# Fitting a minibinder to a helical site on a bacterial monooxygenase

The site on this bacterial antibiotic biosynthesis monooxygenase poses a mixed chemical problem. Its helices display a nonpolar patch of leucine, valine and phenylalanine, bordered by acidic and basic side chains. A binder has to cover the patch while leaving those charges either paired or in water.

Target sequence: MIARRWHGIVPRPKAEAYRQLMLDVAIPDYRSVPGNRGAWCLHRESEGMVHFEMLTFWDDLAAIEAFAGTPVDAAKYYEFDADFLIEKEPHVLHFEVSEAK

Starting minibinder, 74 residues: QSVEESIKEYEAVADAGLKSGNKEARRTARYLAAMIKGFKKDNPDMDEESEKAFKDLDELFSNVYTVILEALAQ

In silico complex, binder last:
């Protein structure tokens, strides 16, 4: 199982609208892809900004490739992202997942 | 026009877009609907604080609203 982590920063006045876009648009889209095992929106406010992390879990890199294309570490963006994010990070991180019992 | 009246107008256009046969209108209406939902959770009372918050988001809502209207007119 592979974890994929995307990070983005939104100014506080736009953050609740962005959070709802993550919940109602992004997560359903992630969860619709075969091989997706879960999707979470993490958010933390700091100094007038909100840091979002989209944490998604996948069977393997092939499932991620079906979602994100190649190269698999390239970040995938919606057209609305430019209106919210202070910048669009070009890459995301992937992690091997170990579970306790 | 009050924030509440503006939000009601945006909701009507989002609903029309979601029900449209036009793919662009449906996709863009998903975005507007989510943004309105987020605003209403942050601003349940539509009070004076809500007017200030709406000022920060109004141009964004208006841009998405316009895209939907143009798609529906095609």
């Amino acid at each position: 199982m592979i974890a994929r982590r995307w990070h983005g920063i939104v100014p506080r006045p736009k953050a609740e609208a962005y959070r709802q876009l993550m919940l109602d648009v992004a997560i359903p889209d992630y969860r619709s892809v075969p091989g997706n095992r879960g999707a979470w929106c993490l958010h933390r406010e700091s100094e007038g900004m909100v840091h979002f992390e989209m944490l998604t879990f996948w069977d393997d890199l092939a499932a991620i490739e079906a979602f994100a294309g190649t190269p698999v570490d390239a970040a995938k963006y919606y057209e609305f992202d430019a209106d919210f994010l202070i910048e669009k990070e070009p890459h995301v991180l992937h992690f091997e997942v170990s579970e306790a019992k | 026009q009050s924030v509440e009246e503006s939000i009601k107008e945006y909701e009507a256009v989002a609903d029309a877009g979601l029900k449209s046969g036009n793919k662009e209108a449906r996709r863009t209406a998903r975005y507007l609907a989510a943004m309105i939902k987020g605003f209403k959770k942050d601003n349940p009372d539509m009070d004076e604080e809500s007017e200030k918050a709406f000022k920060d988001l109004d141009e964004l809502f208006s841009n998405v609203y316009t895209v939907i209207l143009e798609a529906l007119a095609q």

The binder meets the site with its second and third helices. All structures and outcomes are computed, not measured, with each effect judged by comparing scores of predicted interfaces. Each round mutates the reference, the best design so far.

## Round 1: Y31W

Binder Tyr31, in helix 2, rests on target Leu21, Val25, Glu79 and Phe80. Tryptophan is predicted to strengthen binding and enters the reference. It keeps the same partners, so its larger ring probably covers them more fully.

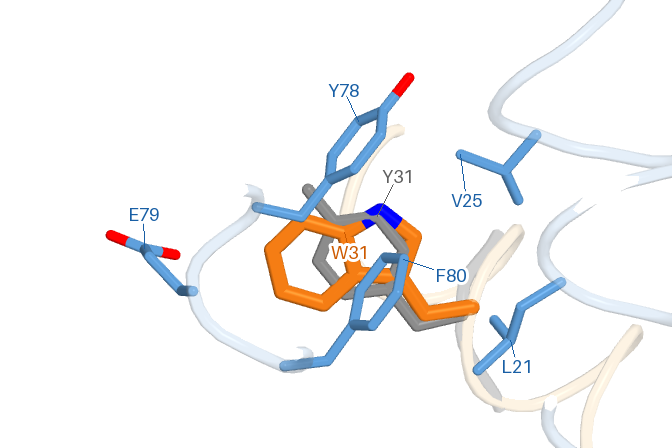
Y31W beside target Leu21, Val25, Glu79 and Phe80, with the old side chain gray, the new one orange and target residues blue. Each close-up shows one of several predicted models, with close polar atoms joined by dashes; the text goes by what most predictions agree on, which may be fewer bonds.

## Round 2: D42K

Binder Asp42 lies against the like-charged target Glu16, and in the starting model it pairs with target Arg12. Lysine is strongly disfavored by the calculation. The variant cannot be placed reliably, but repulsion from Arg12 may outweigh any attraction to Glu16.

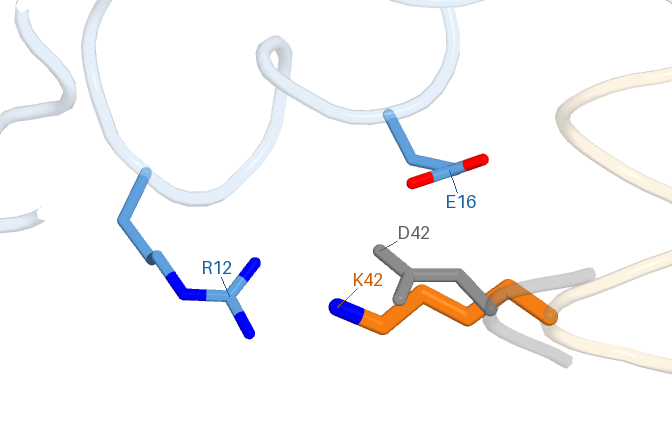
D42K with target Arg12 and Glu16.

## Round 3: D42P and L60V

Binder Asp42 touches target Glu16, while Leu60 in helix 3 meets target Lys14, Asp83 and Phe84. The pair is inferior by the score. Pro42 makes no lasting contact, and Val60 loses Lys14. Either a helix disturbed by proline or valine's shorter reach could be responsible.

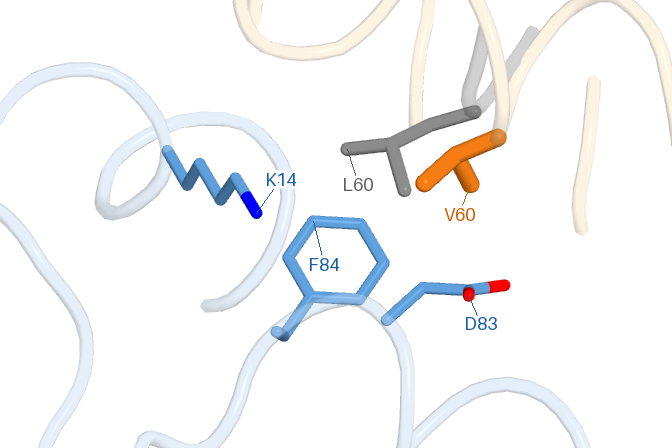
L60V with target Lys14, Asp83 and Phe84.

## Round 4: K37F and D56P

Binder Lys37 touches target Gln20 and forms a salt bridge with target Asp24, and binder Asp56 rests on target Pro13. These mutations are expected to hurt badly. No dependable complex emerges. Phenylalanine cannot keep the bridge and proline may distort helix 3, but their effects are not separated.

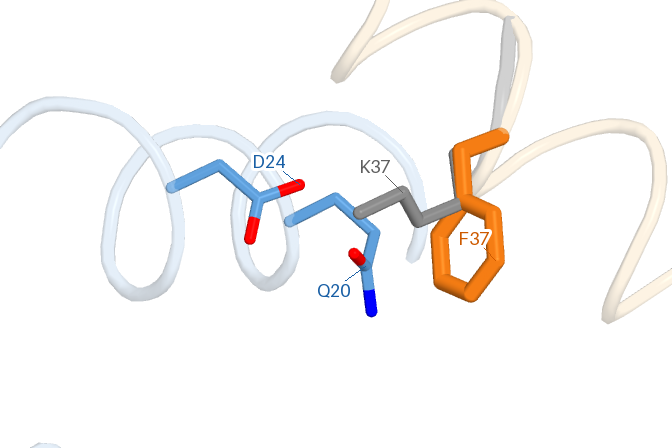
K37F, overlaid on the reference pose, with target Gln20 and Asp24.

## Round 5: W31F and A34N

Binder Trp31 covers target Leu21, Val25, Glu79 and Phe80, and binder Ala34 sits against target Gln20 and Leu21. Predicted binding weakens sharply, and the binder's placement becomes uncertain. The smaller ring may cover too little, or asparagine may crowd a partly nonpolar spot.

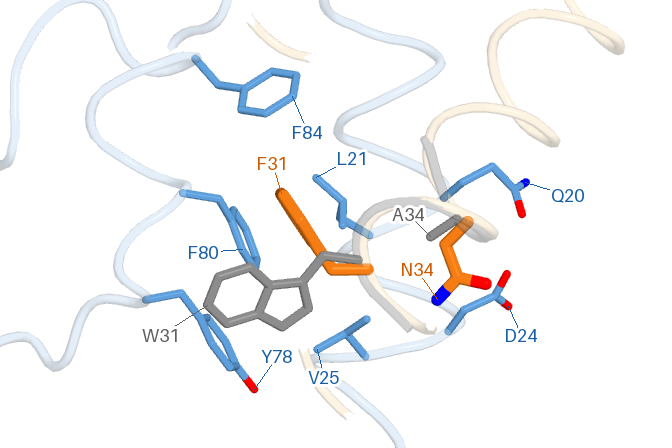
W31F and A34N, overlaid on the reference pose, with target Gln20, Leu21, Val25 and Phe80.

## Round 6: R30M and D42L

Binder Arg30 touches target Val25 and pairs with target Asp29, while binder Asp42 adjoins target Glu16. The calculation disfavors this variant and settles on no clear arrangement. Both mutations remove charges from the polar border, and either might carry the cost.

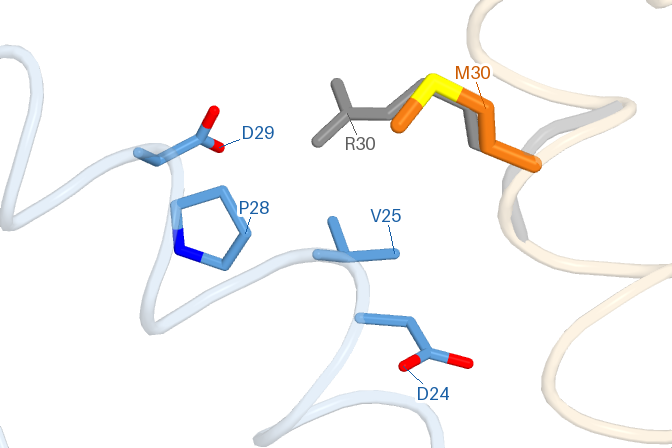
R30M with target Asp24, Val25, Pro28 and Asp29.

## Round 7: L57Y and D58L

In binder helix 3, Leu57 touches target Lys14, and Asp58 has no consistent partner. The variant is superior by the score, so both mutations carry forward. Tyr57 reaches target Lys14, Ala17 and Phe84, while Leu58 stays unengaged. The ring's wider coverage is a plausible cause, although this round does not isolate it.

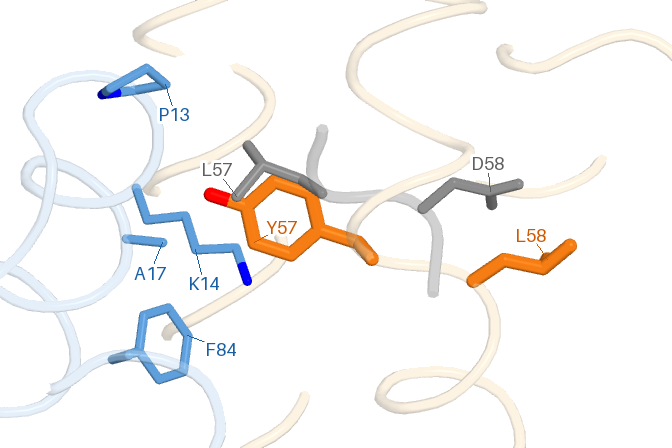
L57Y and D58L with target Pro13, Lys14, Ala17 and Phe84.

## Round 8: V64R

Binder Val64, further along helix 3, makes no persistent contact with the target. Arginine is predicted to strengthen binding greatly and joins the reference. It forms salt bridges with target Glu79 and Asp83. Its length and positive charge apparently engage an acidic edge that valine cannot reach.

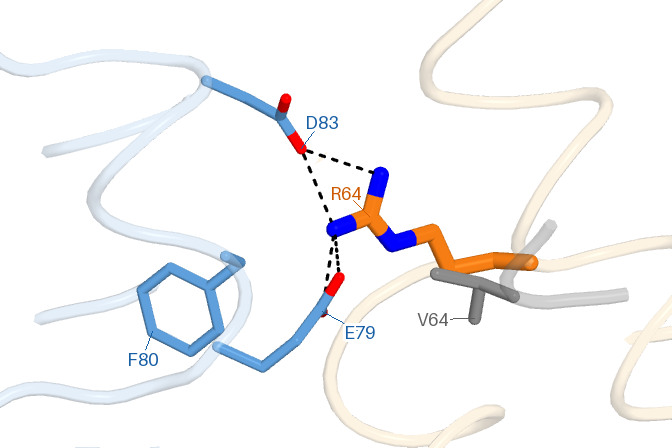
V64R with target Glu79, Phe80 and Asp83.

## Round 9: G38A and F54H

Binder Gly38 grazes target Glu16, Ala17 and Gln20, and binder Phe54 has no regular target partner. By the score, the pair is far inferior. Ala38 presses on the same neighbors, and His54 stays off the target. Binder Asp42 loses its bridge to target Arg12, and binder Tyr57 loses a hydrogen bond to the target Pro13 backbone. The added methyl or altered packing within the binder could shift the fit.

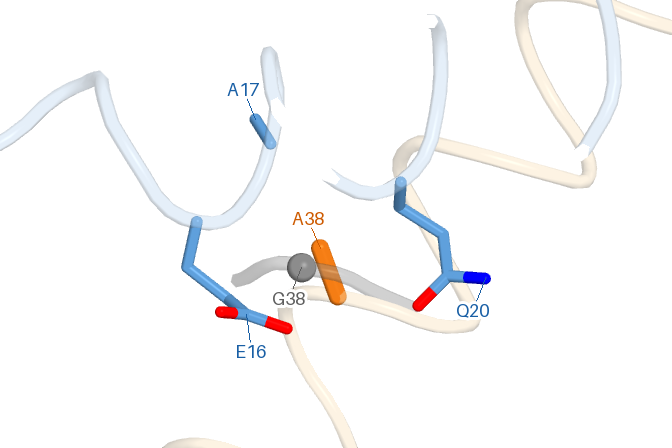
G38A with target Glu16, Ala17 and Gln20.

## Round 10: M35L

Binder Met35 lies against target Leu21 and Phe84. Leucine is expected to hurt considerably. It touches target Ala17 and Leu21 but misses Phe84, and the bridge from binder Asp42 to target Arg12 disappears. The position seems to suit methionine's long, flexible, unbranched shape.

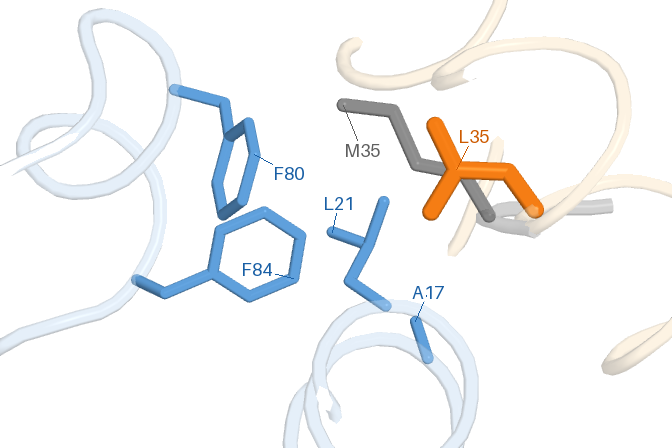
M35L with target Ala17, Leu21, Phe80 and Phe84.

## Round 11: D42N

Binder Asp42 pairs with target Arg12 while lying against target Glu16. Asparagine is predicted to weaken binding. It keeps the Glu16 contact but loses the salt bridge. Since the shape hardly changes, the negative charge appears worth having despite the acidic neighbor.

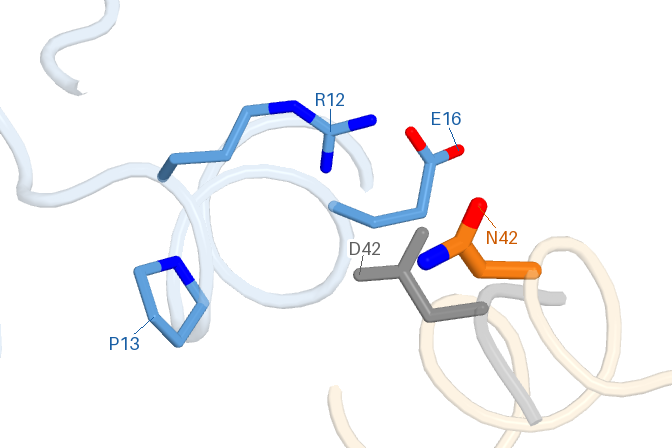
D42N with target Arg12, Pro13 and Glu16.

## Round 12: M35Y and K37V

Binder Met35 contacts target Leu21 and Phe84, and binder Lys37 engages target Gln20 and Asp24. The calculation heavily disfavors the combination and yields no trustworthy geometry. Tyrosine may be too rigid for methionine's place, and valine cannot pair with Asp24.

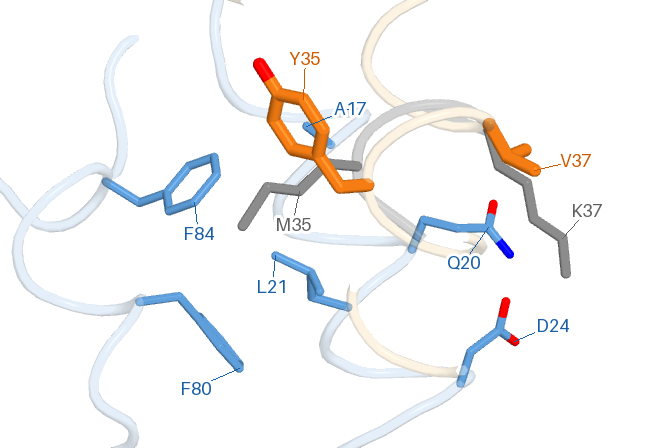
M35Y and K37V with target Gln20, Leu21, Asp24 and Phe84.

## Round 13: K41W and D42Q

Binder Lys41 bridges to target Glu16, close to the like-charged target Arg19, and binder Asp42 bridges to target Arg12. The result is much inferior by the score. Both new side chains touch Glu16, but neither forms a salt bridge, suggesting that contact alone does not replace charge pairing here.

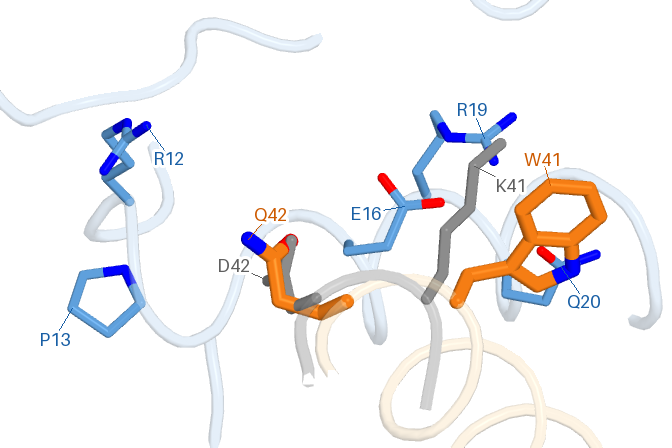
K41W and D42Q with target Arg12, Glu16 and Arg19.

## Round 14: G38A

Binder Gly38, in light contact with target Glu16, Ala17 and Gln20, now changes alone. The score is essentially unchanged, and the reference keeps glycine. Ala38 fits more closely against those residues, perhaps offsetting the lost bridge from binder Asp42 to target Arg12. This points to F54H, alone or together with G38A, as the problem in round 9.

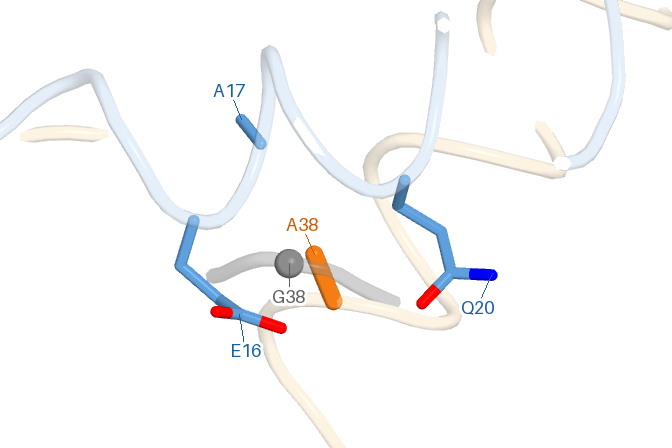
G38A with target Glu16, Ala17 and Gln20.

## Round 15: K41D and Y57L

Binder Lys41 pairs with target Glu16, while binder Tyr57 touches target Ala17 and hydrogen-bonds to the target Pro13 backbone. Binding is predicted to weaken greatly. Asp41 disengages, possibly repelled by Glu16, and Leu57 touches only target Lys14. Either loss could matter.

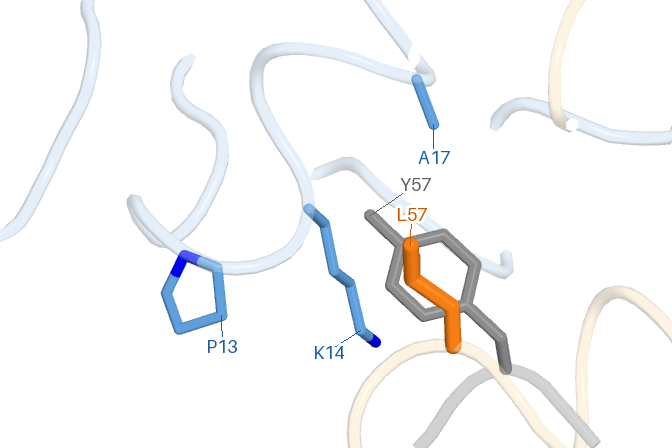
Y57L with target Pro13, Lys14 and Ala17.

## Round 16: R30A and D42N

Binder Arg30 and Asp42 form salt bridges with target Asp29 and Arg12, respectively. Replacing both is expected to hurt. The bridges vanish, leaving Ala30 brushing target Val25 and Asn42 against target Glu16. D42N is already disfavored alone, so the contribution of R30A is unclear.

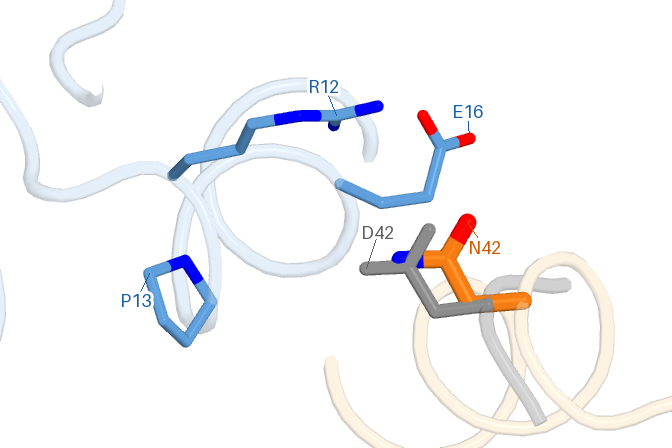
D42N with target Arg12, Pro13 and Glu16.

## Round 17: M35R and Y57G

Binder Met35 meets target Leu21 and Phe84, and binder Tyr57 meets target Pro13 and Ala17. This pair is strongly disfavored by the calculation, with no well-defined binding mode. Arginine probably brings a charge into the nonpolar patch, while glycine removes the ring and may loosen helix 3.

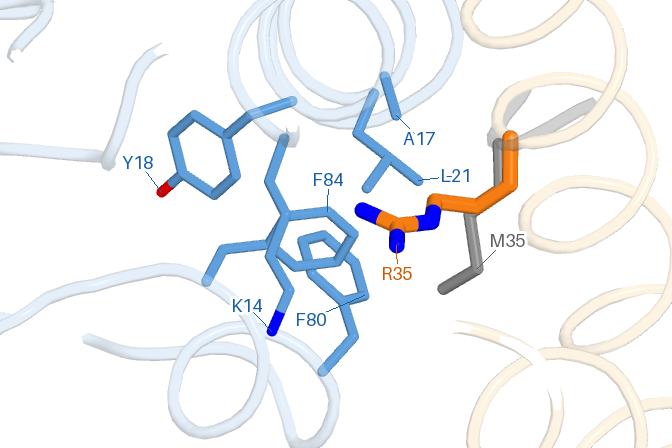
M35R, overlaid on the reference pose, with target Ala17, Leu21, Phe80 and Phe84.

## Round 18: M35A

Binder Met35 spans target Leu21 and Phe84. Alanine is far inferior by the score. It only skims target Ala17 and Leu21, likely leaving a gap where methionine reaches Phe84.

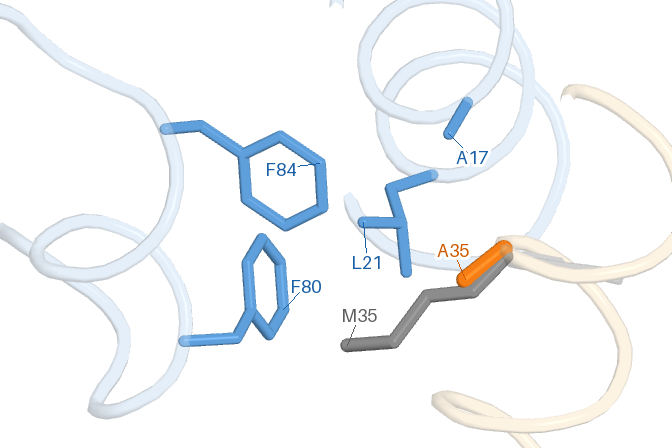
M35A with target Ala17, Leu21, Phe80 and Phe84.

## The final design and what the predictions favor

The best design is the reference from round 8, carrying Y31W, L57Y, D58L and V64R. It is far superior to the start by the score, and its interface is predicted with confidence.

Final sequence: QSVEESIKEYEAVADAGLKSGNKEARRTARWLAAMIKGFKKDNPDMDEESEKAFKDYLELFSNRYTVILEALAQ

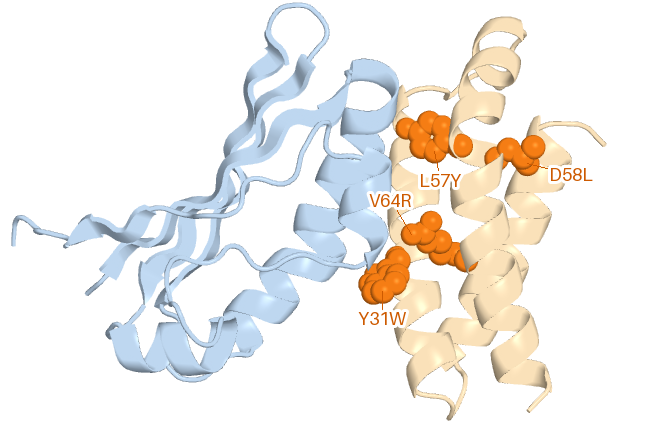
The final complex, with the target pale blue, the binder pale orange and side chains that differ from the start as orange spheres.

Over the nonpolar patch, the predictions favor a large aromatic at binder position 31, where tryptophan covers target Val25 and Phe80. They also favor methionine at 35, reaching target Leu21 and Phe84. Binder Tyr57 adds a ring and a backbone hydrogen bond, and a small Ala34 and a nonpolar Leu60 complete the surface, though these three are tested only in paired mutations.

Around the border, the predictions favor complementary charges. The clearest cases are binder Arg64 against target Glu79 and Asp83, and binder Asp42 against target Arg12. Binder Arg30, Lys37 and Lys41 pair with target Asp29, Asp24 and Glu16, respectively, with less certain individual value.

The calculations argue most directly against shortening binder Met35 and against neutralizing or reversing binder Asp42. On weaker evidence, they also argue against prolines in the contacting helices, removal of the other salt bridges, and histidine in place of binder Phe54.